An antibody Fv against a Brumimicrobium lipocalin family protein

The starting design was an antibody Fv set against the strands and adjoining loops of a lipocalin family protein from Brumimicrobium, possibly one domain of the full protein. All structures and binding effects described here were computed, and none was measured.

Target: MRRSKLVIIFTTAVLLNVTQLLSQESNIAKLTGVWEIEGTLMGDNGEGWLMPHKPKNPDCETKDHVVFKEGGKAFEVFYSSECAESRKEYDWKLDENQIILSKSDVSKPMLLHKVDGDQLILGLRPRPGSDKWMYVRYKKIEE

Starting design: VH: QVQLQESGPGLVKPSETLSLTCTVSGYSITKDGSWNWIRQPFGKGLEWMGYINDRGKTKFNPSLKNRVTISRDTSKNQFSLKLSSVTAADTAVYYCARSEPLARLAYWGQGTTVTVSS VL: DIQMTQSPSSLSASVGDRVTITCRASQDIGDNVNWYQQKPGKAPKLLIYYTDFLQSGVPSRFSGSGSGTDYTFTISSLQPEDIATYFCQQFYGNRLTFGGGTKLEIK

Backbone model:
């Protein structure tokens, strides 16, 4: 391998790493926010019709949602039939196309399937150890 | 785009019922969100009075529950406040407002002053 | 009943100063706090929601923080147009409660 070809290979690897880092920072910015649960996508690879999310009480002022904060905190928030808040707190990070939620030495990966504008689609494991993804669609809370 | 406008009498006698209407344009009150009444006594803070949501369900401030009624007329795209047995303490600016998820009161009317005086 | 105790009730500061306003809830409200600006004769304007998210179109000099019972609103560098009264608002438990307000004046 000539020295000029080796320099080109090293330069390309550095540019690819910078591009991947910038793409991850862009996805972190897009993920940051409050996301209302819309429902589950019924079909292969998150394609198909939306089965709407059915809250326990549709009249709660705040709807079931997830939060990704700048600084690495995430919340999963659900409401009872009495509109009582049940909140789980995690640390979160983005690792390529996976969101890693961590709590008390336990981590759960989620597939970042899509984040674009006010739409988020995550792949969730329906239960620990499942080999299937359940695709959940969210809407960003905005004006 | 969404606009709210309060209307009703500016003067109400003690012991009578205060009645206000909010007319909403550019958005249907049955689509989503909650439709609130908030008041502000002159030189004082804000007090949430209650809402009627897009499904027609109401929630009231417990301190006012026995005196407050909120209703809607979906054909006119309006919602209304009635406050019974008013006293001078009910003199305030009354706002209507739309809340979005997280109780974000992002759209407000201009407010209307109601004076309770004999 | 959830009470929101806002302090100070009034504040004077110079242009360029960092301004801090606090709200204390009577119980843990799980970040369910919004912040509003109200200019004289006008309806309130939403600035910050869910403790620390900036409403669209609001300048980045405005921020919020806190957790549990203690919440803070900050203006990093006060501008002349920031003369207003500021309110916190909780929304825990499907009821809305406002703080008493902080009247901000420029020296």
């Amino acid at each position: 391998m000539r020295r000029s070809k080796l320099v080109i290979i090293f330069t390309t690897a550095v540019l690819l790493n910078v591009t991947q880092l910038l793409s991850q920072e862009s996805n972190i910015a897009k993920l940051t926010g409050v996301w209302e649960i819309e429902g589950t996508l019924m079909g292969d690879n998150g394609e198909g019709w939306l089965m709407p999310h059915k809250p326990k009480n549709p009249d709660c002022e705040t709807k079931d949602h997830v939060v990704f904060k700048e600084g690495g905190k995430a919340f999963e928030v659900f409401y009872s039939s009495e509109c009582a808040e049940s909140r789980k707190e995690y640390d979160w990070k983005l690792d390529e196309n996976q969101i890693i939620l961590s709590k008390s030495d336990v981590s759960k990966p989620m597939l970042l399937h899509k984040v674009d504008g006010d739409q988020l689609i995550l792949g969730l494991r329906p239960r620990p150890g499942s080999d299937k993804w359940m695709y959940v669609r969210y809407k960003k809370i905005e004006e | 785009q969404v606009q709210l406008q309060e209307s009703g009498p500016g003067l109400v006698k003690p012991s009578e019922t205060l009645s206000l209407t909010c007319t909403v344009s550019g958005y249907s009150i049955t689509k989503d969100g909650s439709w609130n009444w908030i008041r502000q006594p002159f030189g004082k803070g804000l007090e949430w009075m209650g809402y009627i949501n897009d499904r027609g369900k109401t929630k009231f401030n417990p301190s006012l529950k026995n005196r407050v009624t909120i209703s809607r007329d979906t054909s006119k795209n309006q919602f209304s406040l009635k406050l019974s047995s008013v006293t001078a303490a009910d003199t305030a600016v009354y706002y209507c407002a739309r809340s979005e998820p997280l109780a974000r009161l992002a759209y407000w009317g201009q407010g209307t002053t109601v004076t309770v005086s004999s | 009943d959830i009470q929101m105790t806002q302090s100070p009730s009034s504040l004077s500061a110079s242009v360029g100063d960092r301004v801090t306003i606090t709200c204390r809830a009577s119980q843990d409200i799980g970040d369910n706090v919004n912040w509003y600006q109200q200019k004289p004769g006008k309806a309130p304007k939403l600035l910050i929601y869910y403790t620390d998210f900036l409403q669209s179109g609001v300048p980045s000099r405005f921020s919020g923080s806190g957790s549990g019972t203690d919440y803070t609103f900050t203006i990093s560098s006060l501008q002349p147009e920031d003369i207003a009264t500021y309110f916190c608002q909780q929304f825990y438990g499907n009821r809305l409660t406002f703080g008493g307000g902080t009247k901000l004046e420029i020296k």

Numbering runs sequentially along each chain rather than by an antibody scheme. Binder residues are marked heavy or light, and all others belong to the target.

The heavy chain met an acidic target loop, with heavy N53, R55 and K57 around D59 and heavy S34, Y51 and S99 hydrogen bonding to E61. Its CDR-H3 reached V34 and I141. The light chain lay across the strands, where light Y50 and F53 covered V34 and V67, light D31 and D52 paired with K69, and light N32 and Y92 met E85. Each mutant was made from the baseline, meaning the best design so far, and compared with it.

1. The first mutant was heavy S34I + light G30V + light Y50F. Heavy S34 in CDR-H1 had hydrogen bonded to E61, and the backbone of light G30 in CDR-L1 to R87. Light Y50 in CDR-L2 had rested on V34, H65 and V67, with a hydrogen bond to H65. The mutant was expected to be a much weaker binder and was dropped. It had no reliable pose. Losing hydroxyl groups and a flexible glycine could each have mattered, but their effects were not separable.

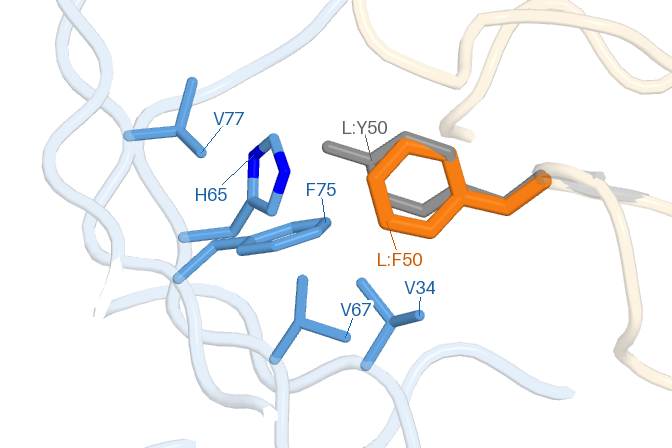
Light Y50F, laid onto the earlier design's pose, is shown with V34, H65, V67, F75 and V77, the old side chain in gray, the new in orange and the target's residues in blue. The close-ups each come from a single predicted structure, whose polar contacts are dashed; the text goes by what most predictions agree on, which may be fewer bonds.

2. Heavy L102Y replaced a CDR-H3 leucine that had sat against V34 and I141. It underperformed badly in silico, so leucine stayed. The mutant could not be placed with confidence. A long, rigid ring with a polar tip may have fitted poorly beside these aliphatic residues.

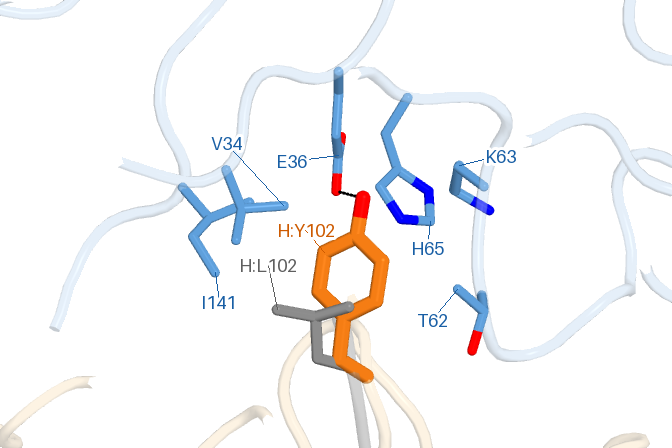
Heavy L102Y is shown with V34, E36, T62, K63, H65 and I141.

3. Light Y92G removed the CDR-L3 side chain that had lain against E85. The replacement was predicted to be strongly deleterious and was not kept. Glycine made no lasting contact, and light Y50 lost its hydrogen bond to H65, although the backbone of heavy L102 gained one to T62. The change probably uncovered E85 and loosened the binder's loop.

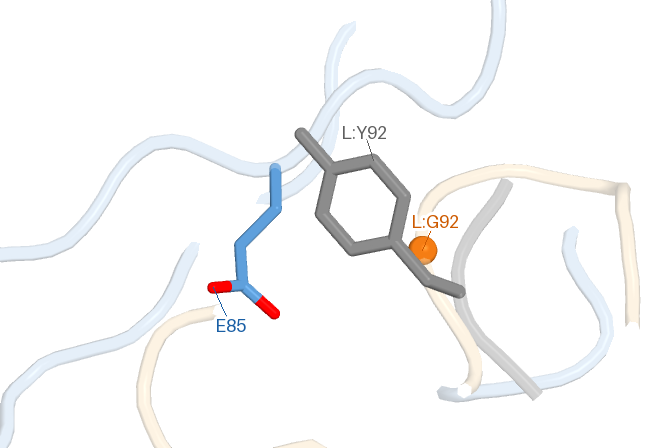
Light Y92G is shown with E85.

4. Light F53 in CDR-L2 had covered G33, V34, V67 and K69, and this mutant carried light F53H alone. A much weaker binder was expected, and phenylalanine remained. No dependable pose emerged. Histidine is smaller and more polar, which likely suited this largely nonpolar patch poorly.

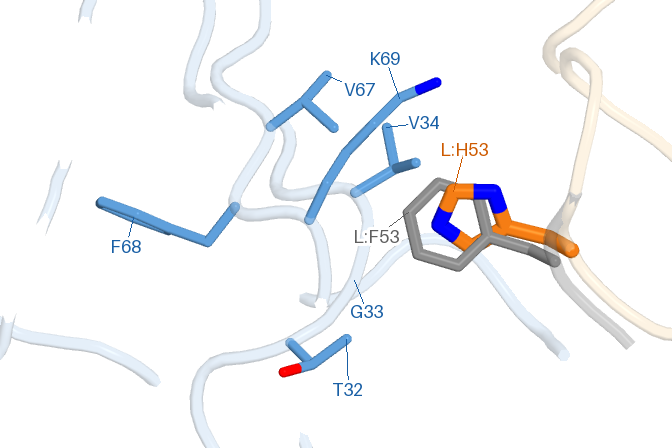
Light F53H is shown with T32, G33, V34, V67, F68 and K69.

5. Next came light G30Y + Y50H + N94R. Light G30 had bonded to R87, light Y50 had covered V34, H65 and V67, and light N94 in CDR-L3 had touched C60 and E61, bonding to the E61 backbone. The mutant underperformed in silico and was set aside. Light Y30 kept the backbone bond and leaned on R87. Light H50 retained V67 and bonded to K69 but left V34 and H65, while light R94 found no stable partner. Heavy S34 also lost E61, and light D31 lost F75 and its salt bridge to R87. These scattered losses plausibly outweighed the gains.

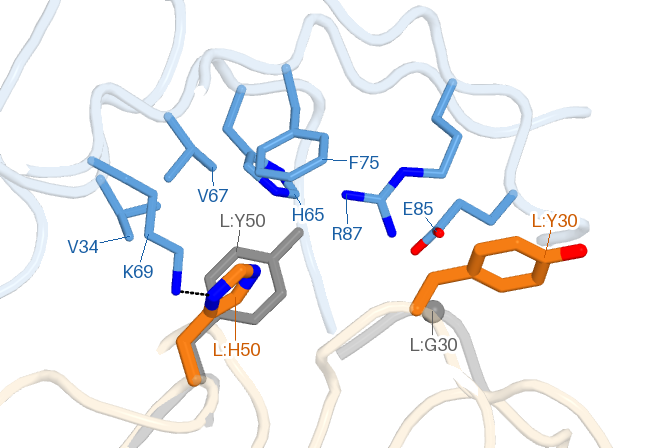
Light Y50H and G30Y are shown with V34, H65, V67, K69, F75, E85 and R87.

6. Heavy P101K replaced a CDR-H3 proline that had touched only I141. It was predicted to be beneficial, and the mutant became the baseline. Lysine kept the I141 contact and reached E36 on a strand, lying against it and forming a salt bridge. Its hydrocarbon stem and charged tip seemed to suit this mixed site well enough to offset the lost hydrogen bond between heavy S99 and E61.

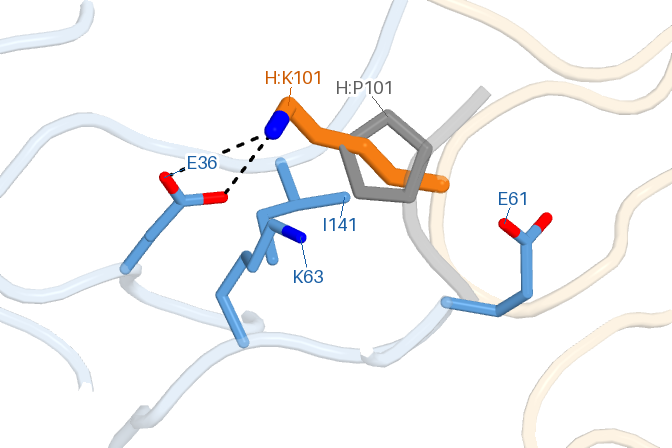
Heavy P101K is shown with E36, E61, K63 and I141.

7. This mutant combined heavy K101Q + light F91Y + light Y92L. Heavy K101 had engaged E36 and I141, light F91 in CDR-L3 had only grazed T62, and light Y92 had rested on E85. The set was predicted to be neutral, leaving the baseline unchanged. Heavy Q101 hydrogen bonded to E36 and the K63 backbone and touched T62, K63 and I141. Light Y91 settled on T62, and light L92 still covered E85. Heavy S99 regained E61 and heavy R104 and light Y49 reached I141, but light Y50 left V34 and H65. Gains and losses apparently balanced.

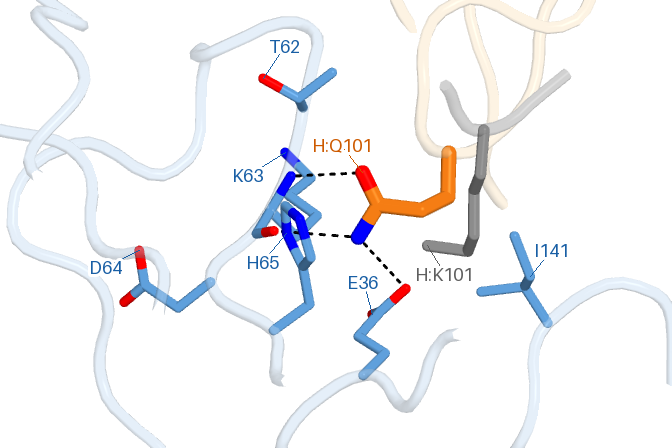
Heavy K101Q is shown with E36, T62, K63, D64, H65 and I141.

8. Light D31N + Y50V + F53Y altered the strand-facing surface. Light D31 in CDR-L1 had formed a salt bridge with K69. Light Y50 and F53 had covered the patch around V34 and V67, the tyrosine also bonding to H65 and R87. The mutant underperformed by a wide margin in silico and was discarded. Its placement was uncertain. Removing a charge, removing one ring and adding a hydroxyl to the other were all possible causes.

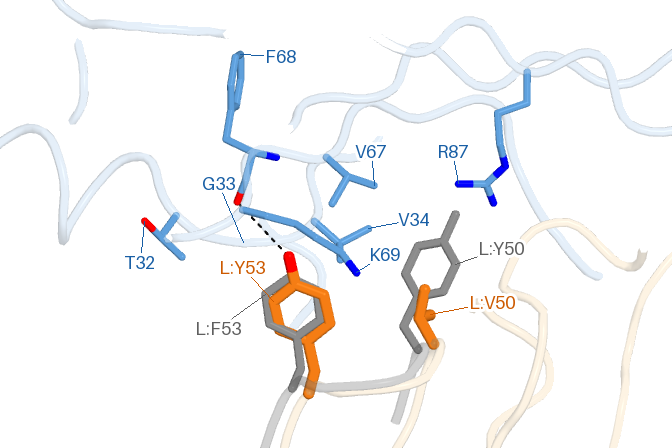
Light F53Y and Y50V are shown with T32, G33, V34, V67, F68, K69 and R87.

9. In heavy D54Y + heavy K57R + light Y92L, the heavy replacements lay in CDR-H2. Heavy D54 had made no consistent contact, heavy K57 had lain against D59, and light Y92 against E85. The mutant was expected to be a stronger binder and became the baseline with all three replacements. Heavy R57 added a salt bridge to D59, heavy Y54 brushed P58, and light L92 kept the E85 contact. The new ion pair and the removal of an aspartate near an acidic loop were both plausible reasons, though neither was isolated.

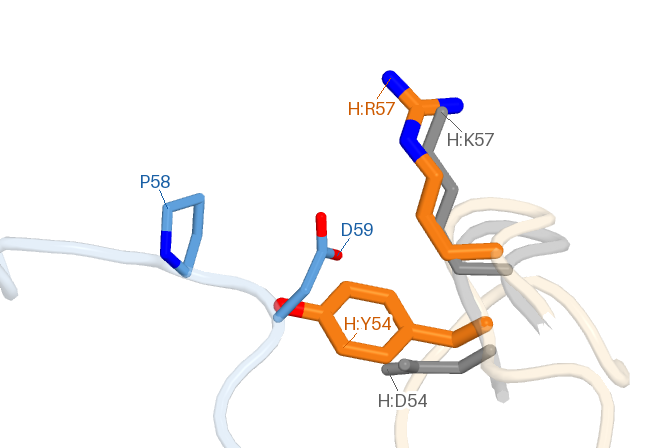
Heavy K57R and D54Y are shown with P58 and D59.

10. The next mutant was heavy L102M + light D31Y + light F53S. Heavy L102 had touched V34 and I141, light D31 had paired with K69 and R87, and light F53 had spanned G33, V34, V67 and K69. The combination was predicted to be highly deleterious and went no further. Heavy M102 kept I141 but exchanged V34 for T62 and H65. Light Y31 lay on F75 and R87 without salt bridges, light S53 scarcely reached V34, and light Y50 lost its bond to R87. Reduced charge pairing and nonpolar cover probably both contributed.

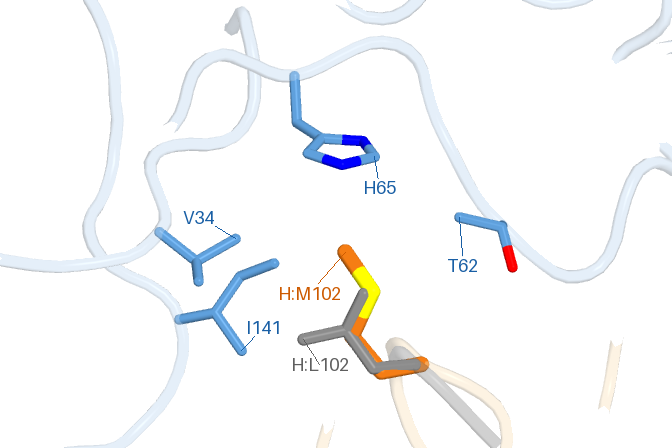
Heavy L102M is shown with V34, T62, H65 and I141.

11. Heavy N53I + heavy R55L + light F53S changed CDR-H2 and CDR-L2 together. Heavy N53 had hydrogen bonded to D59, heavy R55 had lain along P58 and formed a salt bridge with D59, and light F53 had covered the V34 and V67 patch. The mutant was expected to be a far weaker binder, and the baseline stood. No trustworthy pose was found. Aliphatic side chains cannot hydrogen bond to D59, but the missing phenylalanine might have been enough by itself.

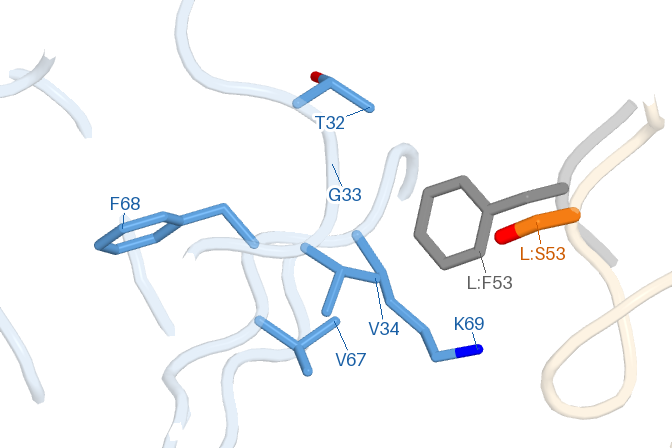
Light F53S is shown with T32, G33, V34, V67, F68 and K69.

12. Heavy S34D + light Y50E + light G93D introduced acidic side chains. Heavy S34 had bonded to E61, light Y50 had engaged V34, H65, V67 and R87, and light G93 in CDR-L3 had just skimmed C83. In silico the mutant underperformed severely, and it was rejected. It gave no convincing pose. Repulsion between heavy D34 and E61 was one possible cause, and a charge facing the valines was another.

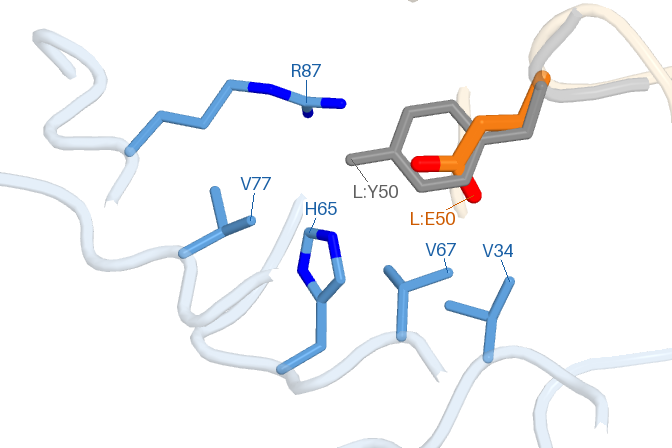
Light Y50E, laid onto the earlier design's pose, is shown with V34, H65, V67, V77 and R87.

13. Heavy K101S + light D31L + light F53T replaced the lysine paired with E36, the aspartate paired with K69 and R87, and the ring over V34 and V67. These replacements were predicted to be deleterious together and were not retained. Heavy S101 hydrogen bonded to E36 but no longer reached I141. Light L31 touched K69 and F75, light T53 held no regular contact, and light Y50 lost V67 and R87. Both ion pairing and strand coverage had diminished, which likely explained the result.

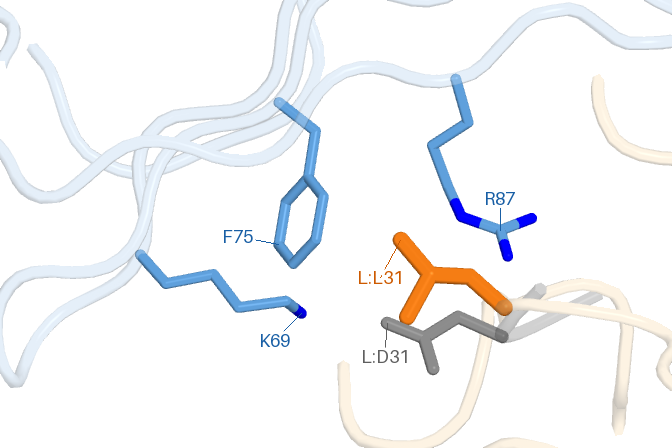
Light D31L is shown with K69, F75 and R87.

14. Heavy L102I exchanged the leucine against V34 and I141 for its isomer. The replacement was predicted to be neutral, so the baseline kept leucine. Isoleucine touched only I141. Light D31 moved from R87 to F75, light Y50 traded its R87 bond for a backbone bond to K69, and heavy S99 bonded to E61. Given the tyrosine result, a compact aliphatic side chain seemed to matter more here than contact with V34.

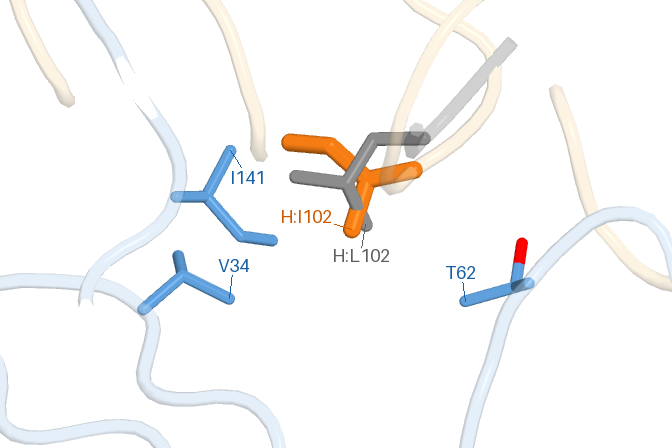
Heavy L102I is shown with V34, T62 and I141.

15. Heavy Y54L replaced the CDR-H2 tyrosine at the fringe of P58. The mutant performed about as well as the baseline in silico and was not adopted. Leucine had no persistent contact, while heavy R55 bonded to the P58 backbone and lay less closely against D59. The ring therefore seemed to have added little in mutant 9, although removing the original aspartate might still have helped.

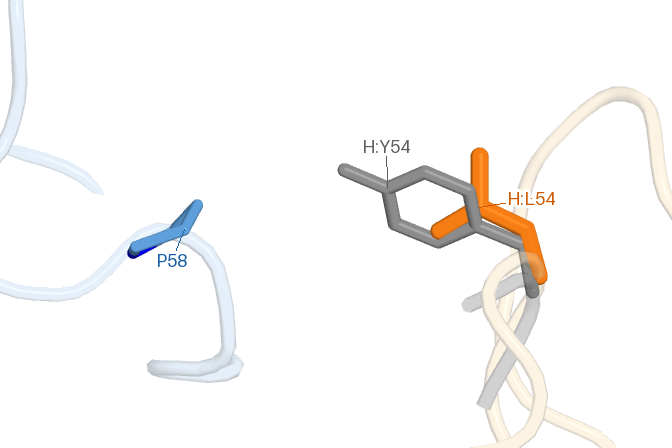
Heavy Y54L is shown with P58.

16. Light Y50R replaced the tyrosine that had covered V34, H65 and V67 and hydrogen bonded to H65 and R87. The mutant was expected to be a weaker binder, and tyrosine stayed. Arginine kept only V67 and brought a positive charge close to K69 and R87, while light D31 lost R87. Because mutant 14 had tolerated that last loss, repulsion and reduced cover were the likelier causes.

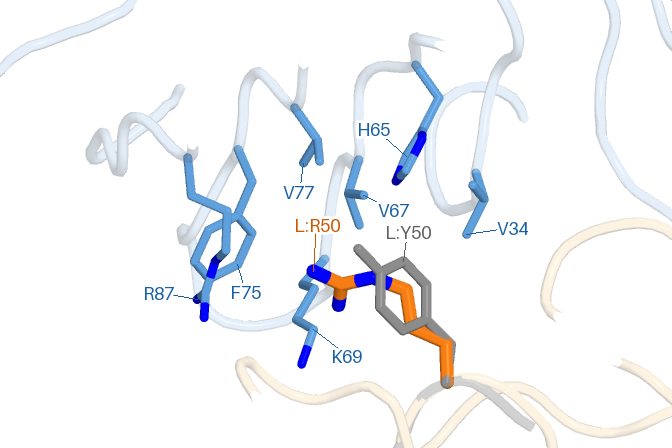
Light Y50R is shown with V34, H65, V67, K69, F75, V77 and R87.

The best design was mutant 9, which differed from the start by heavy D54Y + heavy K57R + heavy P101K + light Y92L. It was expected to be a much stronger binder than the starting design, and its interface was modelled with confidence.

Final design: VH: QVQLQESGPGLVKPSETLSLTCTVSGYSITKDGSWNWIRQPFGKGLEWMGYINYRGRTKFNPSLKNRVTISRDTSKNQFSLKLSSVTAADTAVYYCARSEKLARLAYWGQGTTVTVSS VL: DIQMTQSPSSLSASVGDRVTITCRASQDIGDNVNWYQQKPGKAPKLLIYYTDFLQSGVPSRFSGSGSGTDYTFTISSLQPEDIATYFCQQFLGNRLTFGGGTKLEIK

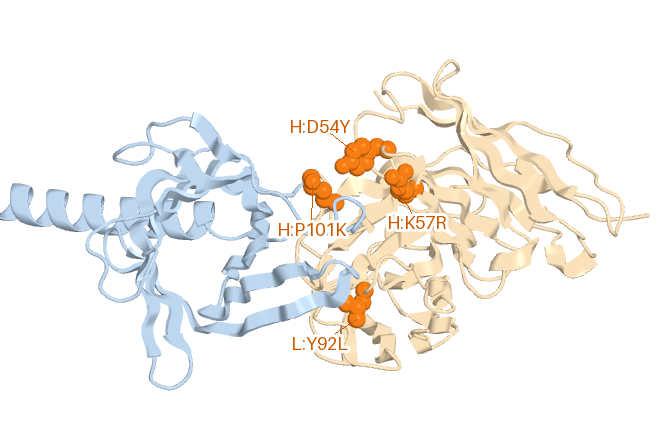
The whole final complex is shown with the target in pale blue, the binder in pale orange and the side chains that differ from the start as orange spheres.

For this target, the predictions favored positive charge toward the acidic residues: lysine at heavy 101 for E36 and arginines at heavy 55 and 57 for D59. Only the lysine was tested alone, and glutamine there was tolerated alongside other replacements. They also favored keeping polar partners for D59 and E61 at heavy N53, heavy S34 and light N94, and the aspartate at light 31 facing K69 and R87, though this evidence came from combined replacements. Light D52 and N32 contacted K69 and E85 but were never varied.

On the strands, the predictions favored phenylalanine at light 53 and tyrosine at light 50 over V34 and V67. Heavy 102 suited leucine or isoleucine against I141, light 92 suited tyrosine or leucine against E85, and heavy 54 accepted tyrosine or leucine at the edge of the site. The changes to avoid were tyrosine at heavy 102, glycine at light 92, smaller polar residues at light 53, positive charge at light 50 and, less certainly, acidic residues beside E61.